The target was a Roadblock/LAMTOR2 domain-containing protein from the fungal family Dimargaritaceae. The site on it spanned the N-terminal helix, the edge of a β-sheet, a neighbouring helix and the C-terminal tail.

Target sequence: MLQQNTLVKVLNQALSGGVDTVVLFNRKGEVHTSVSNHPDSIQHGAIVSTILSQSCNILVDEFHQNALKENLQYSILIFEEGKVGIALAGRGVIGLMASMDTPTGNLRLKLKSLQKHLQEPLDTVDPELF

The binder was a nanobody of 125 residues, numbered here sequentially along the chain rather than by an antibody scheme.

Starting sequence: DVQLVESGGGLVQPGGSLRLSCAASGRTLLFMPMGWFRQAPGKAREFVVAITWDGKTKDAVSLEGRFTISRDNAKNTVYLQINSLRPEDTAVYYCASSAINSARYLERYPDDLYWGQGTLVTVSS

This is the structural model for those sequences.
């Protein structure tokens, strides 16, 4: 079982180099876990939730339309507010938010690192908790 | 890192109502679930109710729906409305939270949660 302290530690490692928020979703787009070092703002939380939830739905729909996808995949989305990286990991979806100045290659590397660390734990997570 | 402060406890008469509040603060407030537990004198702490960030709730079956949770994400605050109070509801009420946004996680793994200090509710004539 993936304990919250271990999960938070893994996600916090991605909070650098322009990435200020990491969110883990289930495949329905519901938030499971998040970490952020963005200035504490209730408005920031609402914006993050909307952007990441919509971006997660796009990625999940692509997975359903392509049933033979066996490899880990990712998407980078660019908005006026910043950049979003989305990737599948096990039964979950990883979302990163970063500033516009953040190189997309950095997002890709962080997504791949998170996928590697979270793939197996999220494959075996209790469905009732995810 | 996460701090939870309960308030609203006090002395109430049987049949009355009370509303408890829990204000949350800390670095990782986004998308966290909140819940309530209680501990009567000489008894184990028991789950009462929880709510996820996105508003899904889970109640303890034994409480017969007398406990209603709501949240105001703009204030990082959750509320527990307790109706039809009975003497057996006398307890210290604790607010709890988790980095994992699941009401079932709060119910199932109390040893892994962030906890407040508690607020006392006394139901007595």
């Amino acid at each position: 079982m993936l304990q919250q302290n271990t999960l938070v530690k893994v996600l916090n490692q991605a909070l650098s180099g322009g990435v200020d928020t990491v969110v883990l979703f289930n495949r329905k787009g519901e938030v499971h876990t998040s970490v952020s070092n963005h200035p504490d703002s209730i408005q920031h939380g609402a914006i993050v939730s909307t952007i990441l939830s919509q971006s997660c739905n796009i990625l999940v729909d692509e997975f359903h339309q392509n049933a033979l996808k066996e490899n880990l995949q990712y998407s980078i989305l660019i908005f006026e507010e910043g950049k979003v990286g989305i990737a599948l990991a096990g039964r979950g979806v990883i979302g990163l938010m970063a500033s516009m100045d953040t190189p997309t290659g950095n997002l890709r590397l962080k997504l791949k690192s998170l996928q590697k660390h979270l793939q197996e734990p999220l494959d075996t997570v209790d469905p009732e908790l995810f | 890192d996460v701090q939870l402060v309960e308030s609203g406890g006090g002395l109430v008469q049987p049949g009355g109502s009370l509303r408890l509040s829990c204000a949350a603060s800390g670095r990782t407030l986004l998308f966290m679930p909140m819940g309530w537990f209680r501990q009567a004198p000489g008894k184990a702490r028991e789950f009462v109710v929880a709510i996820t960030w996105d508003g899904k709730t889970k109640d303890a079956v034994s409480l017969e729906g007398r406990f209603t949770i709501s949240r105001d994400n703009a204030k990082n605050t959750v509320y527990l409305q307790i109706n039809s109070l009975r003497p057996e509801d006398t307890a210290v009420y604790y607010c709890a939270s988790s980095a994992i946004n699941s009401a079932r996680y709060l119910e199932r793994y109390p040893d892994d949660l962030y906890w407040g200090q508690g607020t006392l509710v006394t139901v007595s004539s």

Every structure and binding effect described here was a model's prediction, not an experimental finding.

At the start, the binder's CDR3 lay against the target's Gln4, Val31 and His32 and formed salt bridges with Asp126 and Glu128 in the tail. In CDR1, Leu30 and Phe31 covered the target's Ser34 and the helix bearing Gly45 and Val48, while Lys56 of CDR2 paired with the target's Glu30. Each candidate was made from, and compared with, the best design so far, which we will call the reference.

## Candidate 1: L30F/D54R

For L30F/D54R, the predicted call was no real difference. In CDR1, Phe30 rested on the target's Ser36 and Gly45 as leucine had, but without the backbone hydrogen bond to Ser34. In CDR2, where Asp54 had made no steady contact, arginine reached the target's Ser49 with a hydrogen bond. The binder's Lys56 lost its salt bridge, however, so gains and losses may have cancelled. Neither mutation was kept.

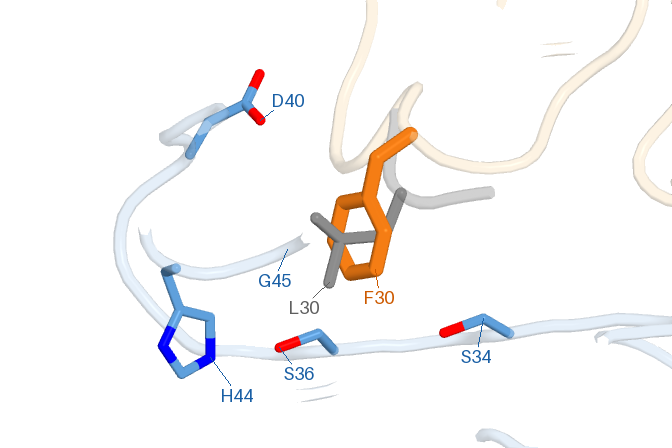
L30F near the target's Ser34, Ser36 and Gly45, with the old side chain gray, the new one orange and target residues blue. These views use one predicted model apiece and draw its polar contacts as dashes; the text goes by what most predictions agree on, which may be fewer bonds.

## Candidate 2: S102R

Against the reference, S102R was predicted to make a far better binder. Ser102 in CDR3 had only grazed the target's Glu128 and Leu129. Arginine hydrogen-bonded to the backbone of Val31 and Phe130 and lay against His32 and Leu129. Its long chain and multiple hydrogen-bond donors probably let it tie the sheet edge to the tail, a span serine could not cover. This became the reference.

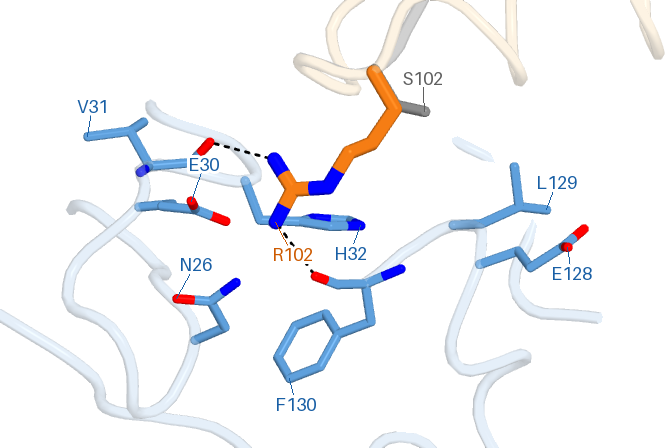
S102R with the target's Glu30, Val31, His32, Leu129 and Phe130.

## Candidate 3: A99S

The model output for A99S was essentially unaltered binding. This CDR3 residue held the target's Gln4 through its backbone, and serine preserved that hydrogen bond while giving up alanine's packing against Gln4. The added hydroxyl found no partner, so it seemed to offer nothing. Alanine stayed.

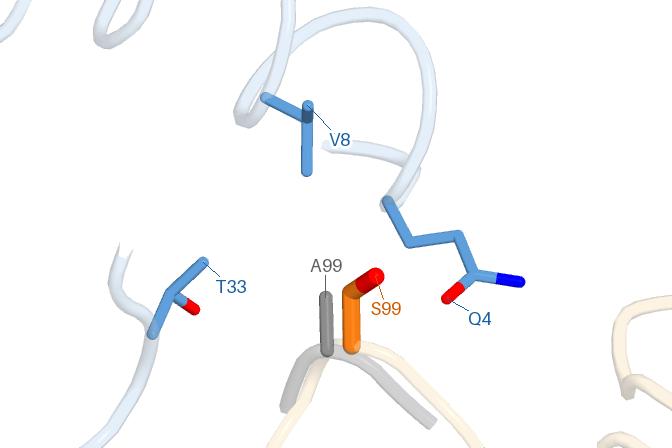
A99S with the target's Gln4, Val8 and Thr33.

## Candidate 4: P33A/Y109V

In the prediction, P33A/Y109V appeared to boost binding. Position 33 in CDR1 had no steady target contact as either residue, and in CDR3, Val109 merely brushed the target's Leu129, on which tyrosine had rested. The gains came elsewhere: new hydrogen bonds ran from the binder's Arg102 to the Glu30 backbone, from Asp112 to the Gln4 backbone and from Tyr114 to Asn5, although some packing was lost. The loops may have settled differently, but neither mutation could be credited alone. Both were carried forward.

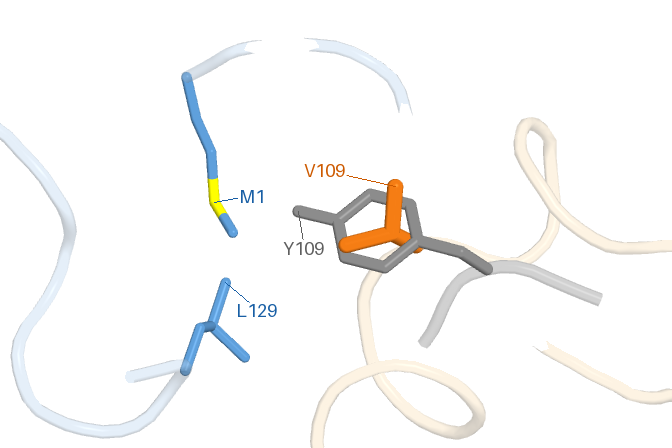
Y109V with the target's Met1 and Leu129.

## Candidate 5: L113I

With L113I on the binder, predicted binding fell far below the reference. Leu113 in CDR3 had scarcely reached the target's Gln4, and isoleucine made no steady contact. Yet the whole pose shifted: the binder's Ala99 lost its hydrogen bond to Gln4, and Arg27 moved onto the target's Ser36. Such a large effect from an isomer suggested that leucine's particular shape supported the loop. Leucine stayed.

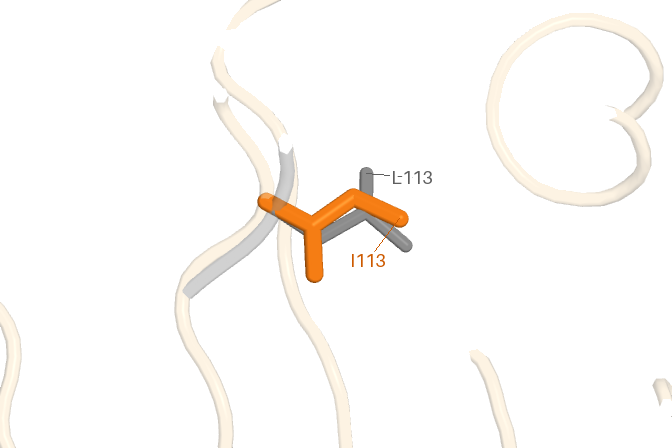
L113I, with the old binder laid onto the new pose and no target residue close enough to be drawn.

## Candidate 6: S97L

For S97L, the computed call was about even. At the base of CDR3, serine and leucine alike only skimmed the target's Gln4. A few contacts returned elsewhere, including the backbone hydrogen bond from the binder's Leu30 to the target's Ser34, but they brought no clear benefit. The extra bulk was apparently tolerated, and it was not adopted.

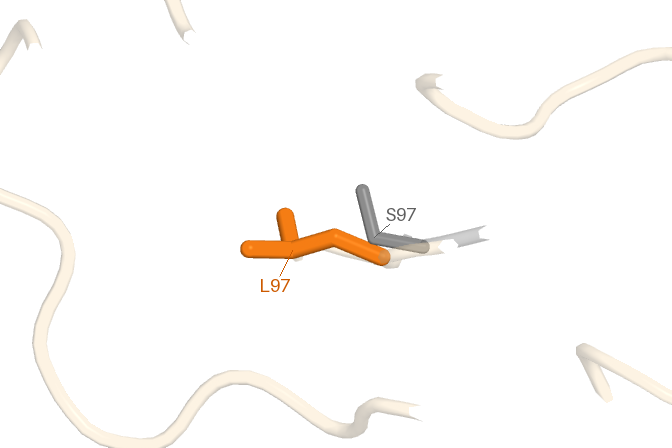
S97L, with no target residue close enough to be drawn.

## Candidate 7: A99Y

Against the reference, A99Y was predicted to leave a poorer binder. The backbone of Ala99 had bonded to the target's Gln4 and Thr33. Tyrosine reached Val8 and kept the Gln4 bond, but lost the one to Thr33, and the binder's Arg102 let go of Glu30 and His32. Since the small serine had been tolerated here, the ring probably crowded CDR3 away from the sheet edge. It was discarded.

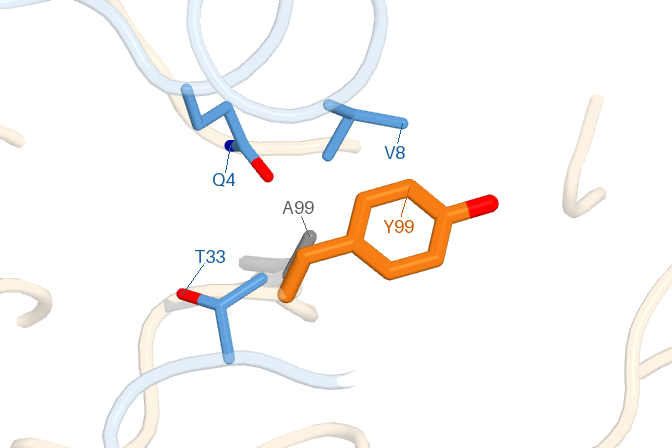
A99Y with the target's Gln4, Val8 and Thr33.

## Candidate 8: I100S/R102E

The model output for I100S/R102E was severely impaired binding. In the reference, the binder's Ile100 had packed on Gln4 and His32, and Arg102 had bonded to the backbone of Glu30 and Val31. The mutant could not be placed on the target with confidence. Serine removed hydrophobic bulk, while glutamate could not donate those bonds and brought negative charge to an acidic region. Either could have been responsible, and both were dropped.

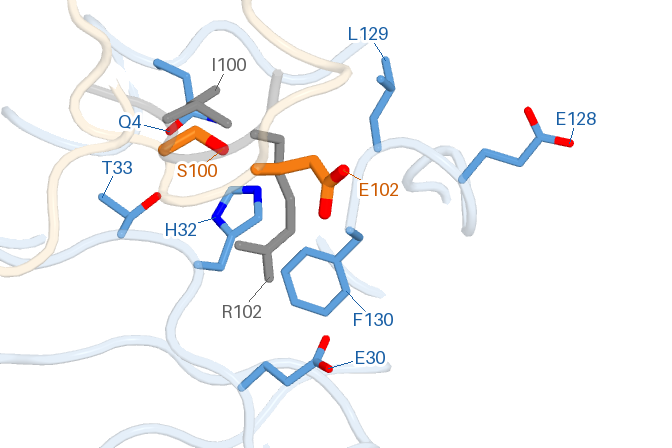
I100S/R102E with the target's Gln4, Glu30, His32, Glu128 and Phe130.

## Candidate 9: L113G

By the model's estimate, L113G appeared to compromise binding badly. Glycine lost leucine's faint touch on the target's Gln4, and the pose shifted again. The binder's Ala99, Arg102 and Arg108 lost their bonds to Gln4, Glu30 and Glu128, respectively, while CDR1 picked up new contacts. Both reshaping and removing this side chain had now displaced the binder, which supported a structural role for Leu113. The reference stood.

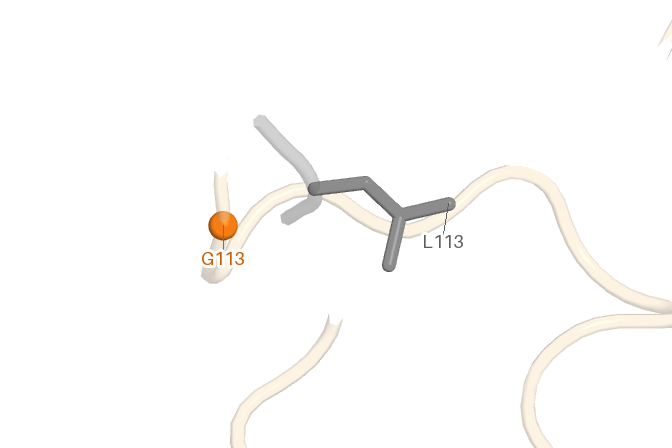
L113G, with the old binder laid onto the new pose and no target residue near enough to show.

## Candidate 10: F31W/Y114Q

With F31W/Y114Q on the binder, expected binding went down. In CDR1, tryptophan kept phenylalanine's packing on the target's His44, Gly45 and Val48 but lost Ser34. At the end of CDR3, Tyr114 had lain against Gln4 and hydrogen-bonded to Asn5, and glutamine did neither. The second change removed more, but the pair could not be separated, and neither was kept.

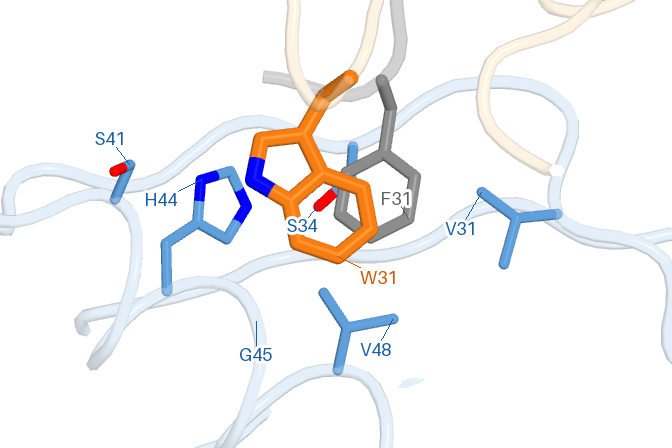
F31W with the target's Ser34, His44, Gly45 and Val48.

## Candidate 11: A99G/R102L

For A99G/R102L, the predicted call was much worse. No reliable pose emerged, so there were no new contacts to read. Leucine could not supply the side-chain hydrogen bonds that the binder's Arg102 had made to Glu30 and Val31, and glycine may have loosened the backbone that held Gln4 and Thr33. The blame could not be divided, and the reference was unchanged.

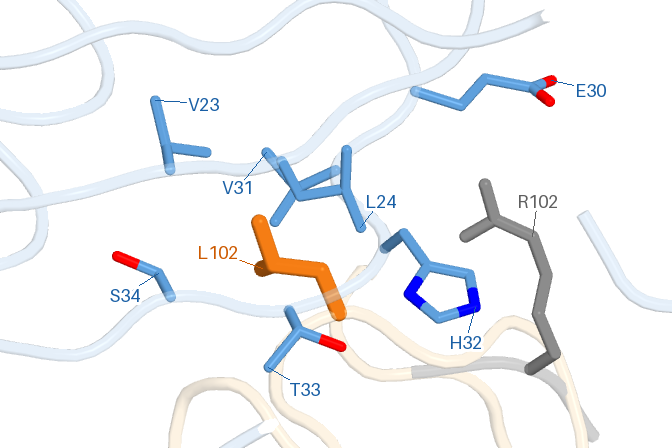
R102L, with the variant laid onto the earlier design's pose, near the target's Glu30, Val31 and His32.

## Candidate 12: F31L

Against the reference, F31L was predicted to give a far poorer binder. The binder's Phe31 had spanned the target's Ser34 on the sheet and His44, Gly45 and Val48 on the helix. With leucine, the model found no convincing placement. Hydrophobicity alone was apparently insufficient, perhaps because a short, branched side chain fitted this shallow surface poorly. Phenylalanine stayed.

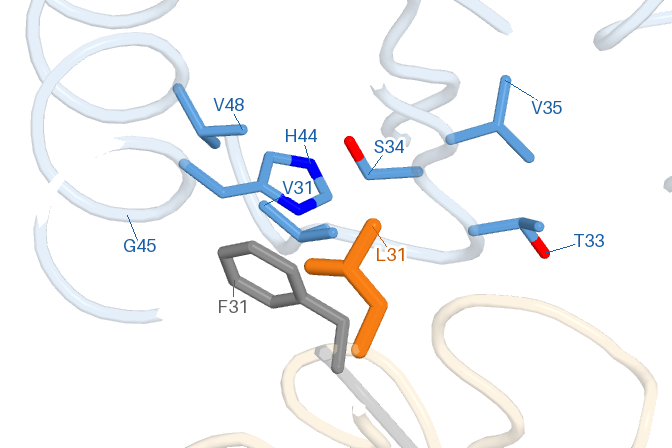
F31L, with the variant laid onto the earlier design's pose, near the target's Ser34, His44, Gly45 and Val48.

## Candidate 13: R108K/Y114S

The model output for R108K/Y114S was impaired binding. In CDR3, lysine kept the positive charge of Arg108 but not its salt bridge to the target's Glu128, possibly for want of arginine's reach and forked tip. Ser114 lost tyrosine's hold on Gln4 and Asn5. Either loss could have accounted for the result, and both mutations were set aside.

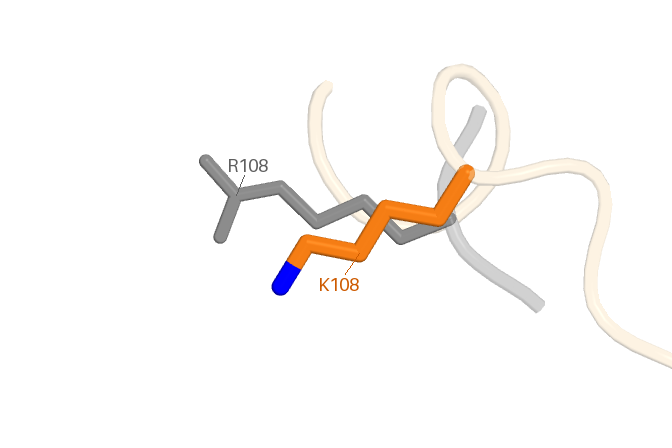
R108K, with the old binder laid onto the new pose and no target residue within drawing distance.

## Candidate 14: F31M/D112S

In the prediction, F31M/D112S appeared to be neutral. The binder's Met31 left phenylalanine's contacts and settled on the target's Val31 and Ser49, so a long, flexible chain may have adapted where leucine could not. Ser112 kept its backbone bond to Gln4 but lost aspartate's other contacts with Gln3 and Gln4. New contacts from the binder's Ser98 and Ala99 to Gln4 may have compensated. The pair was not adopted.

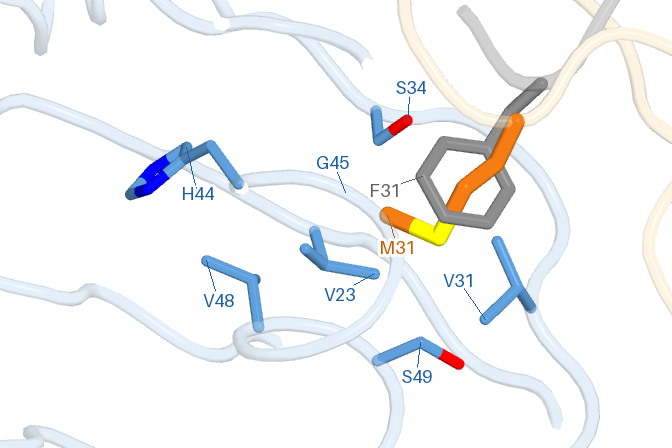
F31M with the target's Val31, Ser34, Gly45, Val48 and Ser49.

## Candidate 15: Y114E

With Y114E on the binder, modelled binding dropped. Glutamate only brushed the target's Gln4 and Asn5, where tyrosine had provided packing and a hydrogen bond, and the binder's Lys56 also lost its salt bridge to Glu30. This single mutation agreed with the glutamine and serine pairs, suggesting that the position benefited from a ring with a polar tip. Tyrosine stayed.

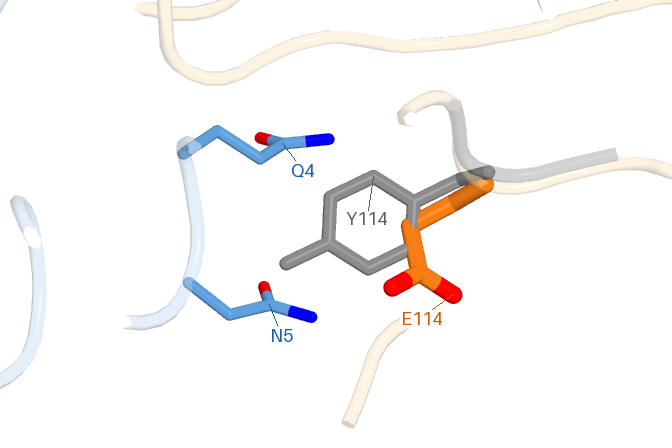
Y114E with the target's Gln4 and Asn5.

## Candidate 16: R27Y/L29S

For R27Y/L29S, the predicted call was better. Neither original CDR1 residue had made a steady contact. Tyr27 now lay against the target's Asn12 and hydrogen-bonded to it, while Ser29 bonded to the Ser34 backbone and touched Val35. The surrounding contacts rearranged: the binder's Phe31 left Ser34 and Gly45, and its Met32 and Trp53, respectively, took them over. Both new side chains suited exposed polar groups, though their separate contributions were unknown. The pair was kept.

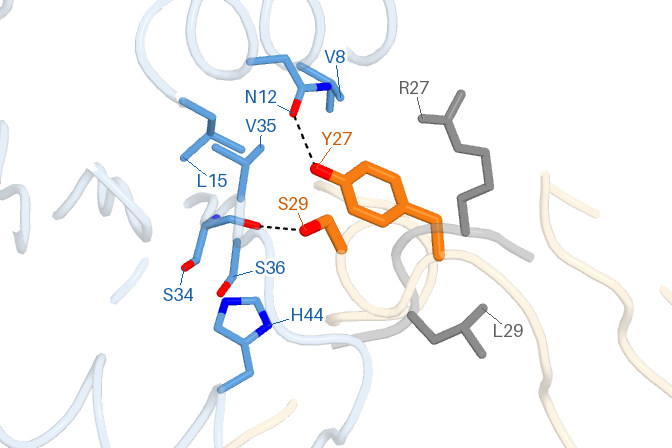
R27Y/L29S with the target's Val8, Asn12, Ser34 and Val35.

## The resulting design

The best design overall carried R27Y/L29S/P33A/S102R/Y109V. It had a confidently modelled interface and was predicted to bind far better than the start.

Final sequence: DVQLVESGGGLVQPGGSLRLSCAASGYTSLFMAMGWFRQAPGKAREFVVAITWDGKTKDAVSLEGRFTISRDNAKNTVYLQINSLRPEDTAVYYCASSAINRARYLERVPDDLYWGQGTLVTVSS

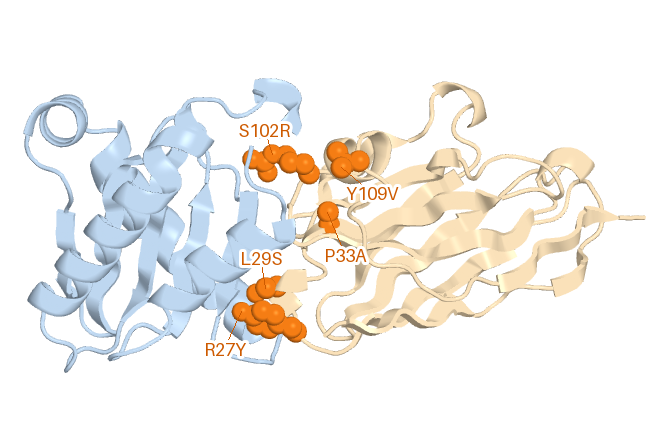
The whole final complex, with the target pale blue, the binder pale orange and the side chains that differ from the start as orange spheres.

So what did this target want? Above all, the predictions favored a long hydrogen-bond donor, arginine, at binder position 102, linking the target's backbone at Glu30, Val31 and Phe130. Beside it, the binder's Ile100 and Asn101 held His32. The target's N-terminal helix was met by a small residue at 99, by the backbone at 99 and 112, and by tyrosine at 114. The binder's Lys56 and Arg108 matched the acidic Glu30 and Glu128.

In CDR1, the predictions favored tyrosine at 27 together with serine at 29, facing the target's Asn12 and Ser34, while the CDR2 ring of Trp53 covered His44, Gly45 and Val48. They disfavored bulk at 99, leucine at 31, glutamate at 114 and the paired mutations that removed Arg102 or Tyr114. They also favored leaving Leu113 alone: it hardly touched the target, yet both replacements shifted the pose and sharply weakened predicted binding.